Student: What surface does this binder cover on its target, a STAS/SEC14 domain-containing protein from Hymenobacteraceae?

Target: MHPTPHLQQVFKDDLISIQIDKDLSLLYVEWFKHPQSSEFREVYQRLADIILGSQVKYWLSDARAIHYLELGDQNWIIKEMAPLLKQSKLLKFARLITKEGMEMMDVVRLYDQLEHNPELVVKTKFELFNNSEDALEWLLADE

Starting minibinder: SEEEEKKRLVKEVKETAAKIFEIQERAEDGAKPTEEDYKEFNEALDKLAVVGYAALAAGAAVEIAEPIFKVAIGLAFH

Here is the predicted structure of the unmutated complex.
Amino acid sequence: MHPTPHLQQVFKDDLISIQIDKDLSLLYVEWFKHPQSSEFREVYQRLADIILGSQVKYWLSDARAIHYLELGDQNWIIKEMAPLLKQSKLLKFARLITKEGMEMMDVVRLYDQLEHNPELVVKTKFELFNNSEDALEWLLADE
Amino acid sequence: SEEEEKKRLVKEVKETAAKIFEIQERAEDGAKPTEEDYKEFNEALDKLAVVGYAALAAGAAVEIAEPIFKVAIGLAFH
């Protein structure tokens, strides 16, 4: 069981919605369709600003509408997100993906199983789910 | 020996991750990825998972953490 979020909309267009529950420290992002690379990068720059400005601890990304991540976007996101995660208060990131996407995520699961490394610079844990209820249960569990 | 196997697995993890990073970097620098690039990338990801879990089982979590973290970020954030 988890508390029921009371989300306030921060941004919405035909591609994405961004909502925050400040009391739960929860960022909720829902993708409505697959982005082009320029759209993806603009969204992530906006999200970086929100994450640093709002100091959220928990992020749920409903990315089930995203079919694949372009290879160049993967390189870009590595460069953008590593320093962001170090600066942020983000403790948990959950992504909703389809069953078809789950096969490609074995490396994400491997990272999640690595023991705490004192030389690892990020505190954020990553998990993948196929439904929002399981993701919210994990994100909002009492630690 | 167990230590030699651990070192071999760590080397394979780092080499496989470096291949993934090279493919990703080529795509970002303006060359449009081909279907062969995606095939090569997916094969490298599959190998990385296999050797990474083997390296973890061999006690190499510390040695593989950085490359696995970087690949994981590229896959996880949408």

Tutor: It covers a largely hydrophobic groove flanked by helices around target residues 71–85 and 104–114, with strands beneath. The binder's third helix and tail lie along it. The structures and binding effects here may be plausible, but all are computed rather than measured.

Student: With the starting design as the reference, what does L56F do?

Tutor: It is about level by the score. In helix 2, leucine touches target L110, and phenylalanine also reaches Q113 and L114. The wider contact brings no net gain, so we keep leucine.

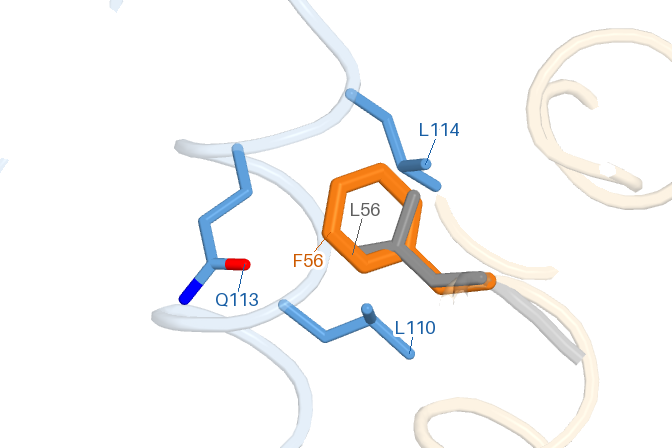
L56F beside target L110, Q113 and L114, with the old side chain gray, the new orange and target residues blue. Dashes in these pictures mark polar contacts in a single prediction; the discussion ignores those that don't recur across predictions.

Student: And F77R, in the tail?

Tutor: That is computed to be strongly unfavorable. Phenylalanine nestles among target Y44, W59, M81, L85, F93 and F126, whereas the arginine variant cannot be placed reliably. This greasy pocket probably rejects a charge.

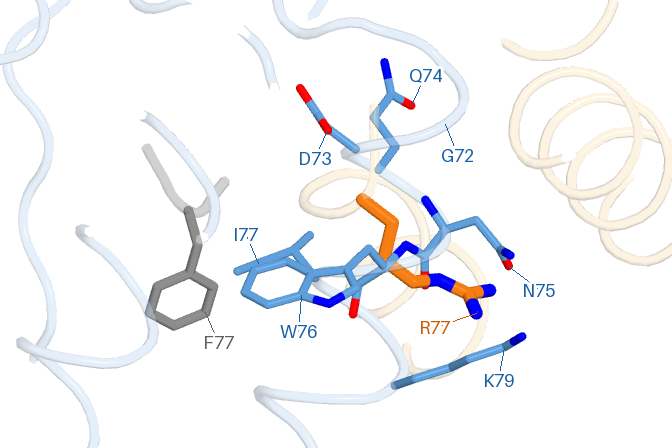
F77R laid onto the earlier design's pose, near target Q74, N75 and I77.

Student: What about L75W, in helix 3?

Tutor: It is inferior by the score. Tryptophan keeps leucine's contacts with target R95 and V108 and adds M104 and L128, but binder Y53 loses its hydrogen bond to target L110's backbone. The bulk may shift the binder.

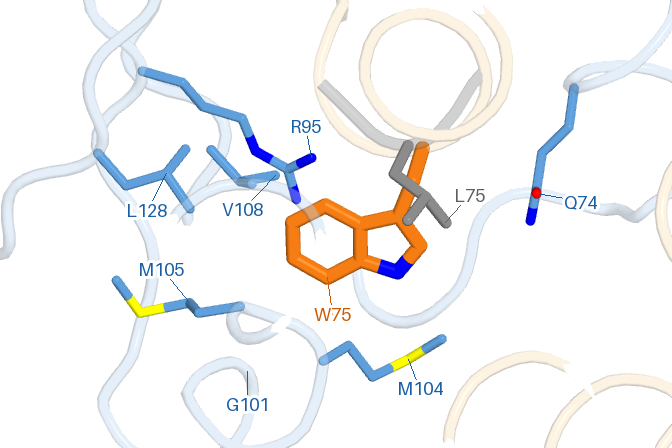
L75W near target M104, V108 and L128.

Student: Suppose we combine E25Q, F69L, K70E and L75Y?

Tutor: The set is computed to be unfavorable. Binder Q25 gains hydrogen bonds to target N75 and K79, and Y75 to the G101 backbone. However, position 69 trades target A82 for F126, and position 70 nearly lets go of I78. No single mutation can be blamed.

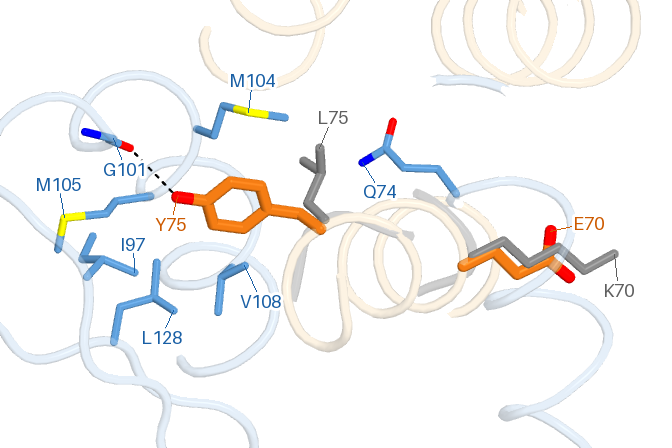
L75Y and K70E with target Q74, G101, M104 and V108.

Student: How does A72L fare?

Tutor: By the score it is superior, and it becomes the reference. Alanine in helix 3 touches target V108 and Y111; leucine keeps both and reaches F126, probably filling spare hydrophobic space.

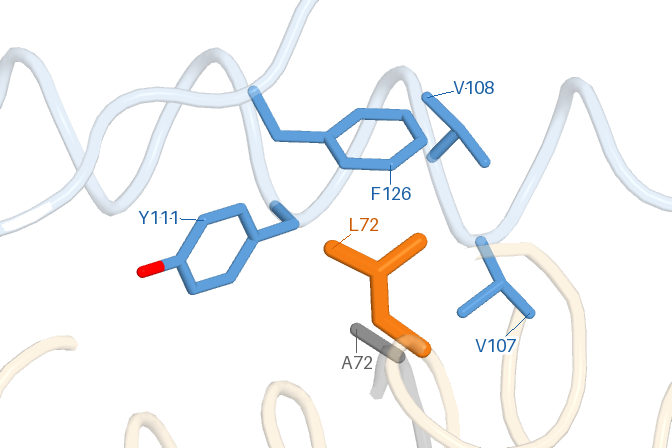
A72L among target V108, Y111 and F126.

Student: And A76V, one turn along?

Tutor: This mutation is computed to be unfavorable. The backbone hydrogen bond to target R95 survives, but the side chain exchanges F126 for M104, and binder H78 loses its bond to target W31. Branching here may displace the tail.

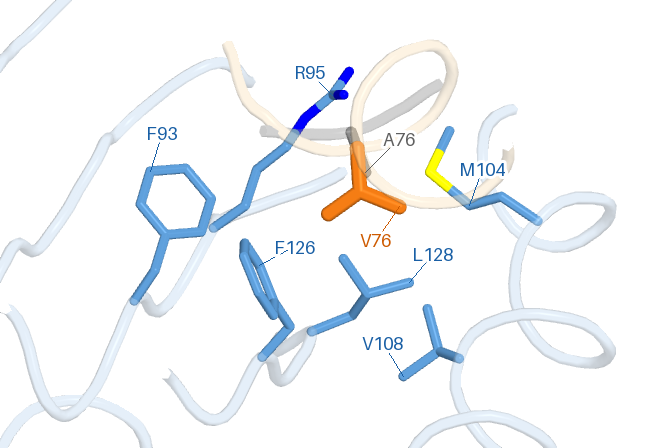
A76V near target R95, M104 and F126.

Student: What happens with P33K, in the first loop?

Tutor: The variant is inferior by the score. Proline rests against target L71, while lysine merely grazes E70, and binder E28 loses its salt bridge to target K79. Proline likely supplies both nonpolar cover and loop rigidity.

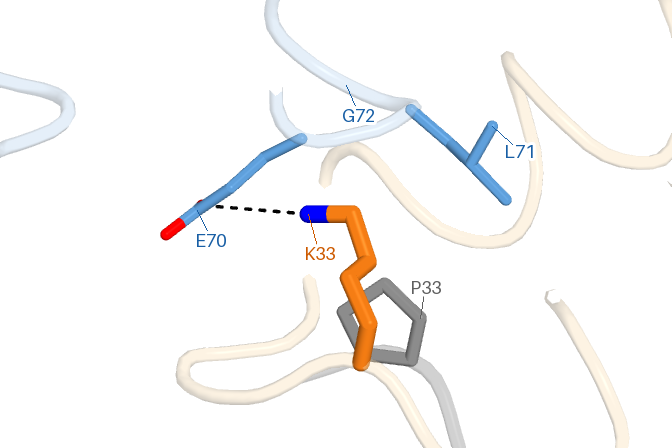
P33K beside target E70 and L71.

Student: What about L45Q, A49E, A61S and L72E together?

Tutor: They are computed to be highly unfavorable. Binder Q45 stays marginal and S61 gains a hydrogen bond to target N117. But binder E49 approaches the like-charged target D106, and E72 puts a carboxylate among target V108, Y111 and F126. Either charge could be costly.

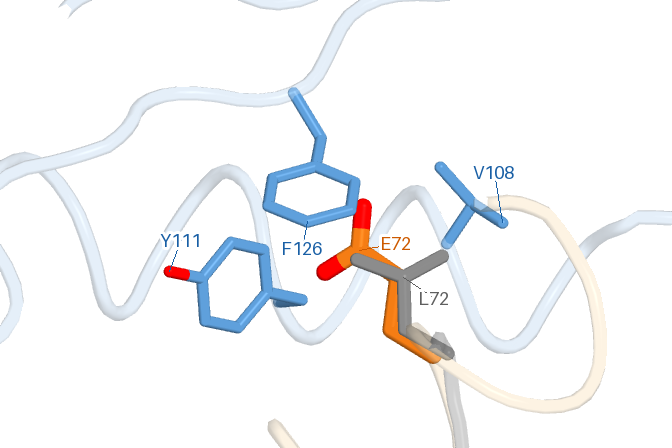
L72E among target V108, Y111 and F126.

Student: What does F41L do in helix 2?

Tutor: It is far inferior by the score. Phenylalanine leans on target L71, which leucine hardly reaches, and binder E28 loses packing against target G72 and N75. The ring seems to support this whole patch.

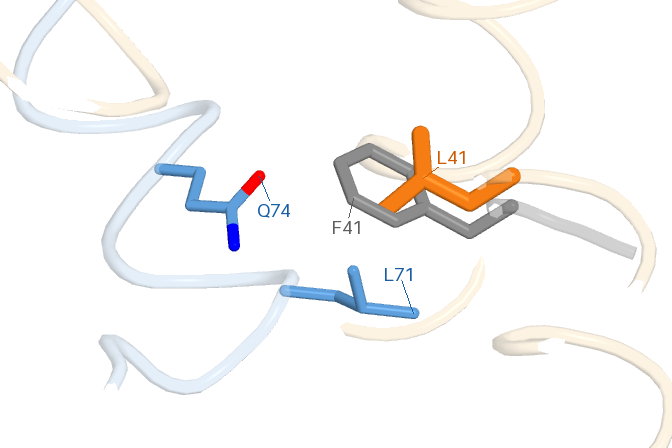
F41L near target L71 and Q74.

Student: And E28D, in helix 1?

Tutor: The shorter acid is computed to be favorable and joins A72L in the reference. It keeps the contact with target G72 and the hydrogen bond to N75, while its salt bridge moves from K79 to R41. That pairing may suit its geometry better.

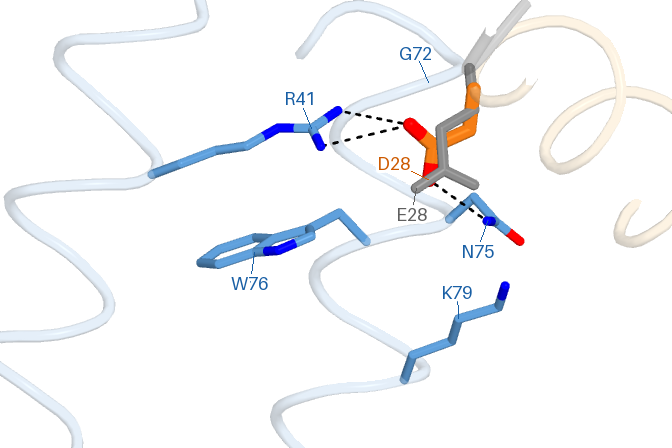
E28D with target R41, N75 and K79.

Student: How do A27I, A49Y, I68V and G74S fare as a group?

Tutor: By the score, the group is markedly inferior. Binder positions 27, 49 and 68 keep their partners, while serine presses on target Q74 and I78, which glycine only brushes. Binder P33 loses target L71. Crowding is possible, but the cause isn't isolated.

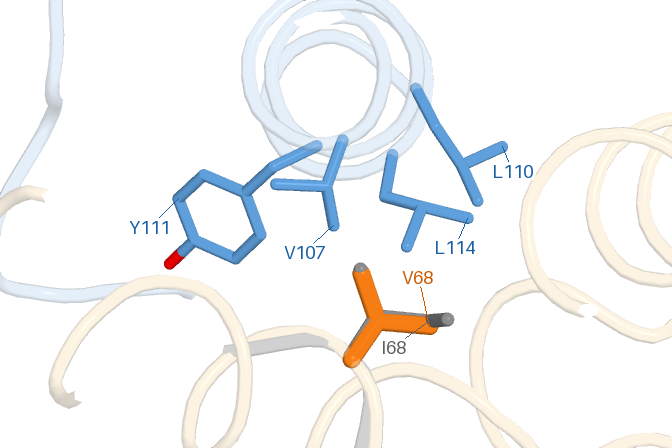
I68V beside target L110, Y111 and L114.

Student: What about G52T, in helix 2?

Tutor: It is computed to be unfavorable. Threonine contacts target L110 more closely than glycine does, but binder I68 loses that contact and Y53 its hydrogen bond there. The added side chain may wedge the surfaces apart.

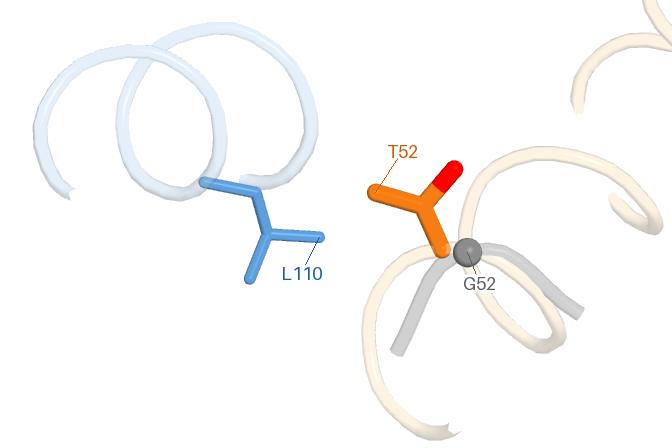
G52T beside target L110.

Student: And L72M?

Tutor: That is computed to be roughly neutral, so leucine stays. Methionine meets the same target V108, Y111 and F126, suggesting that either sizeable nonpolar chain fills this space.

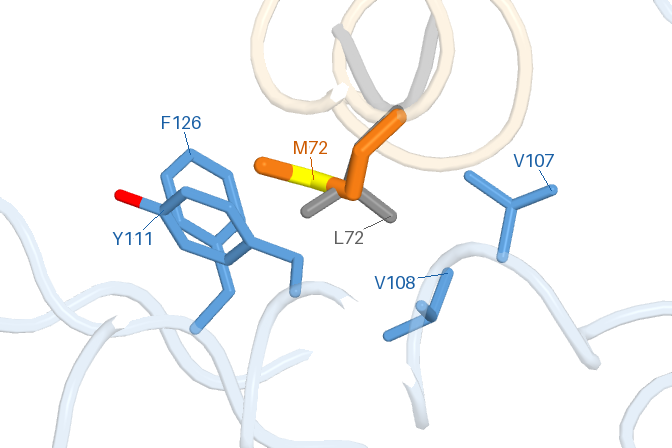
L72M among target V108, Y111 and F126.

Student: What does G74L do in helix 3?

Tutor: It is much inferior by the score. Leucine pushes against target Q74, where glycine makes only light contact. Binder Q24 loses its hydrogen bond to that residue, and binder A27 loses target L71. There appears to be little room here.

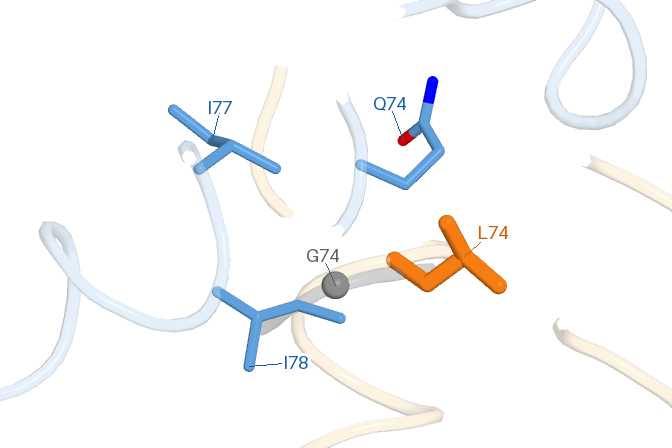
G74L near target Q74, I77 and I78.

Student: Suppose a round combines L56I, F69G, F77M and H78F?

Tutor: The combination is computed to be favorable and becomes the reference. Binder I56 adds target L114, while G69 gives up L85 and most contact with Y111. Binder M77 still occupies the pocket of target W59, L85, F93 and F126. Binder F78 loses histidine's hydrogen bond to target R95 but keeps the backbone bonds, packing among W31, F40, Y44, A63, I66 and L69. A nonpolar ring plausibly suits that setting, though no mutation earns the credit alone.

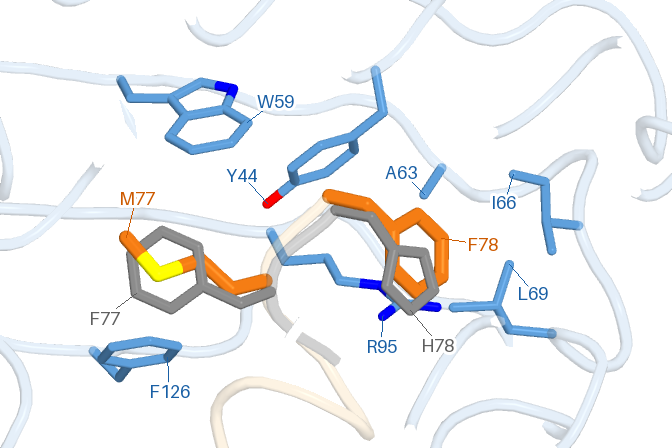
H78F and F77M with target Y44, W59, I66 and F126.

Student: What about A76W?

Tutor: By the score it is far inferior. Tryptophan retains the backbone bond to target R95 and adds packing on R95, M104, V108 and L128. Those contacts don't explain the drop, though, together with valine's result, it suggests space is tight.

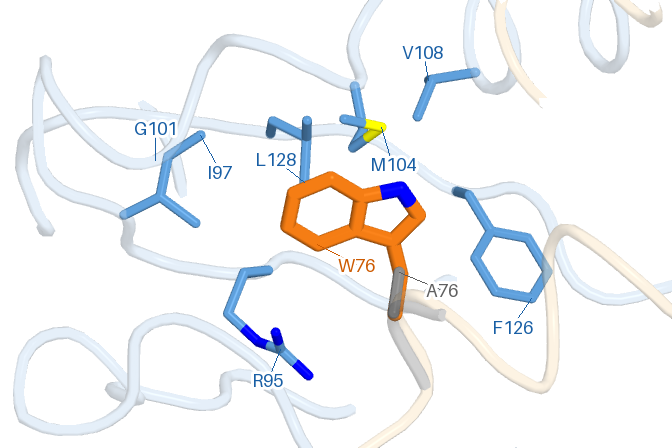
A76W near target R95, M104, V108 and L128.

Student: And Y53A, A61H, L72V and A76K together?

Tutor: They are computed to be severely unfavorable, and no dependable pose emerges. The set removes the tyrosine covering target R109, L110 and Q113, enlarges a residue near N117, shortens the leucine reaching F126, and puts a positive charge by R95. Any of these might contribute.

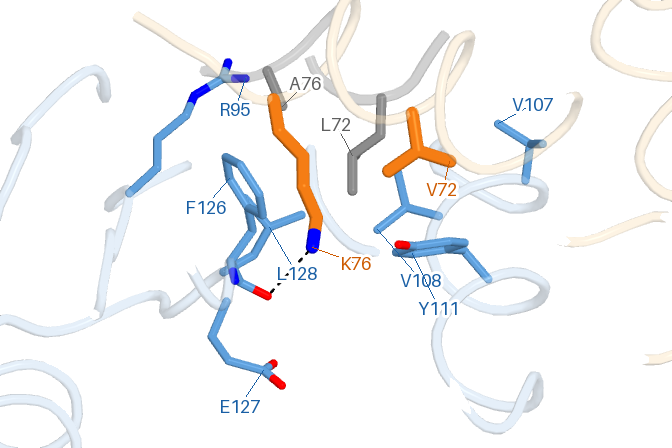
L72V and A76K with target R95, V108, Y111 and F126.

Student: Which design comes out best overall?

Tutor: The one carrying E28D, L56I, F69G, A72L, F77M and H78F. It is far superior to the start by the score, with a confidently predicted interface.

Final design: SEEEEKKRLVKEVKETAAKIFEIQERADDGAKPTEEDYKEFNEALDKLAVVGYAAIAAGAAVEIAEPIGKVLIGLAMF

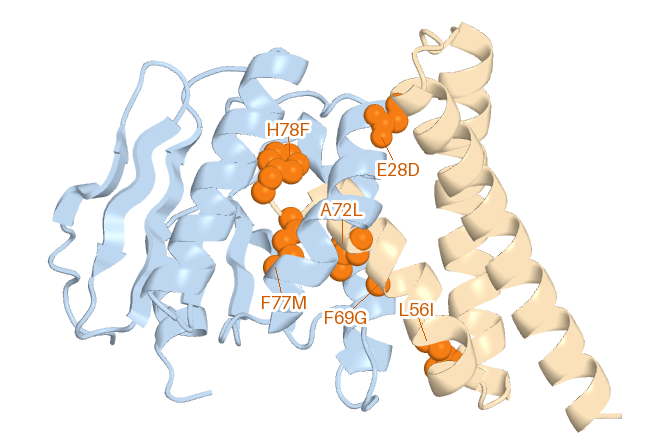
The final complex, with the target pale blue, the binder pale orange and the changed side chains as orange spheres.

Student: So what does this target want from a binder?

Tutor: The predictions favor nonpolar residues in the groove: leucine or methionine at binder 72 against target V108, Y111 and F126, methionine or phenylalanine at 77, and a ring at 78, with the tail's backbone hydrogen-bonded to the target. Alongside, they favor binder P33 and F41 around target L71, and aspartate at 28 facing target R41 and N75. Binder Y53 and I68 cover target L110.

They also favor staying small at binder 52, 74 and 76. They weigh against large aromatics at 75, a charge at 77 and, less certainly, acids at 49 and 72. Extra contacts alone do not ensure better predicted binding.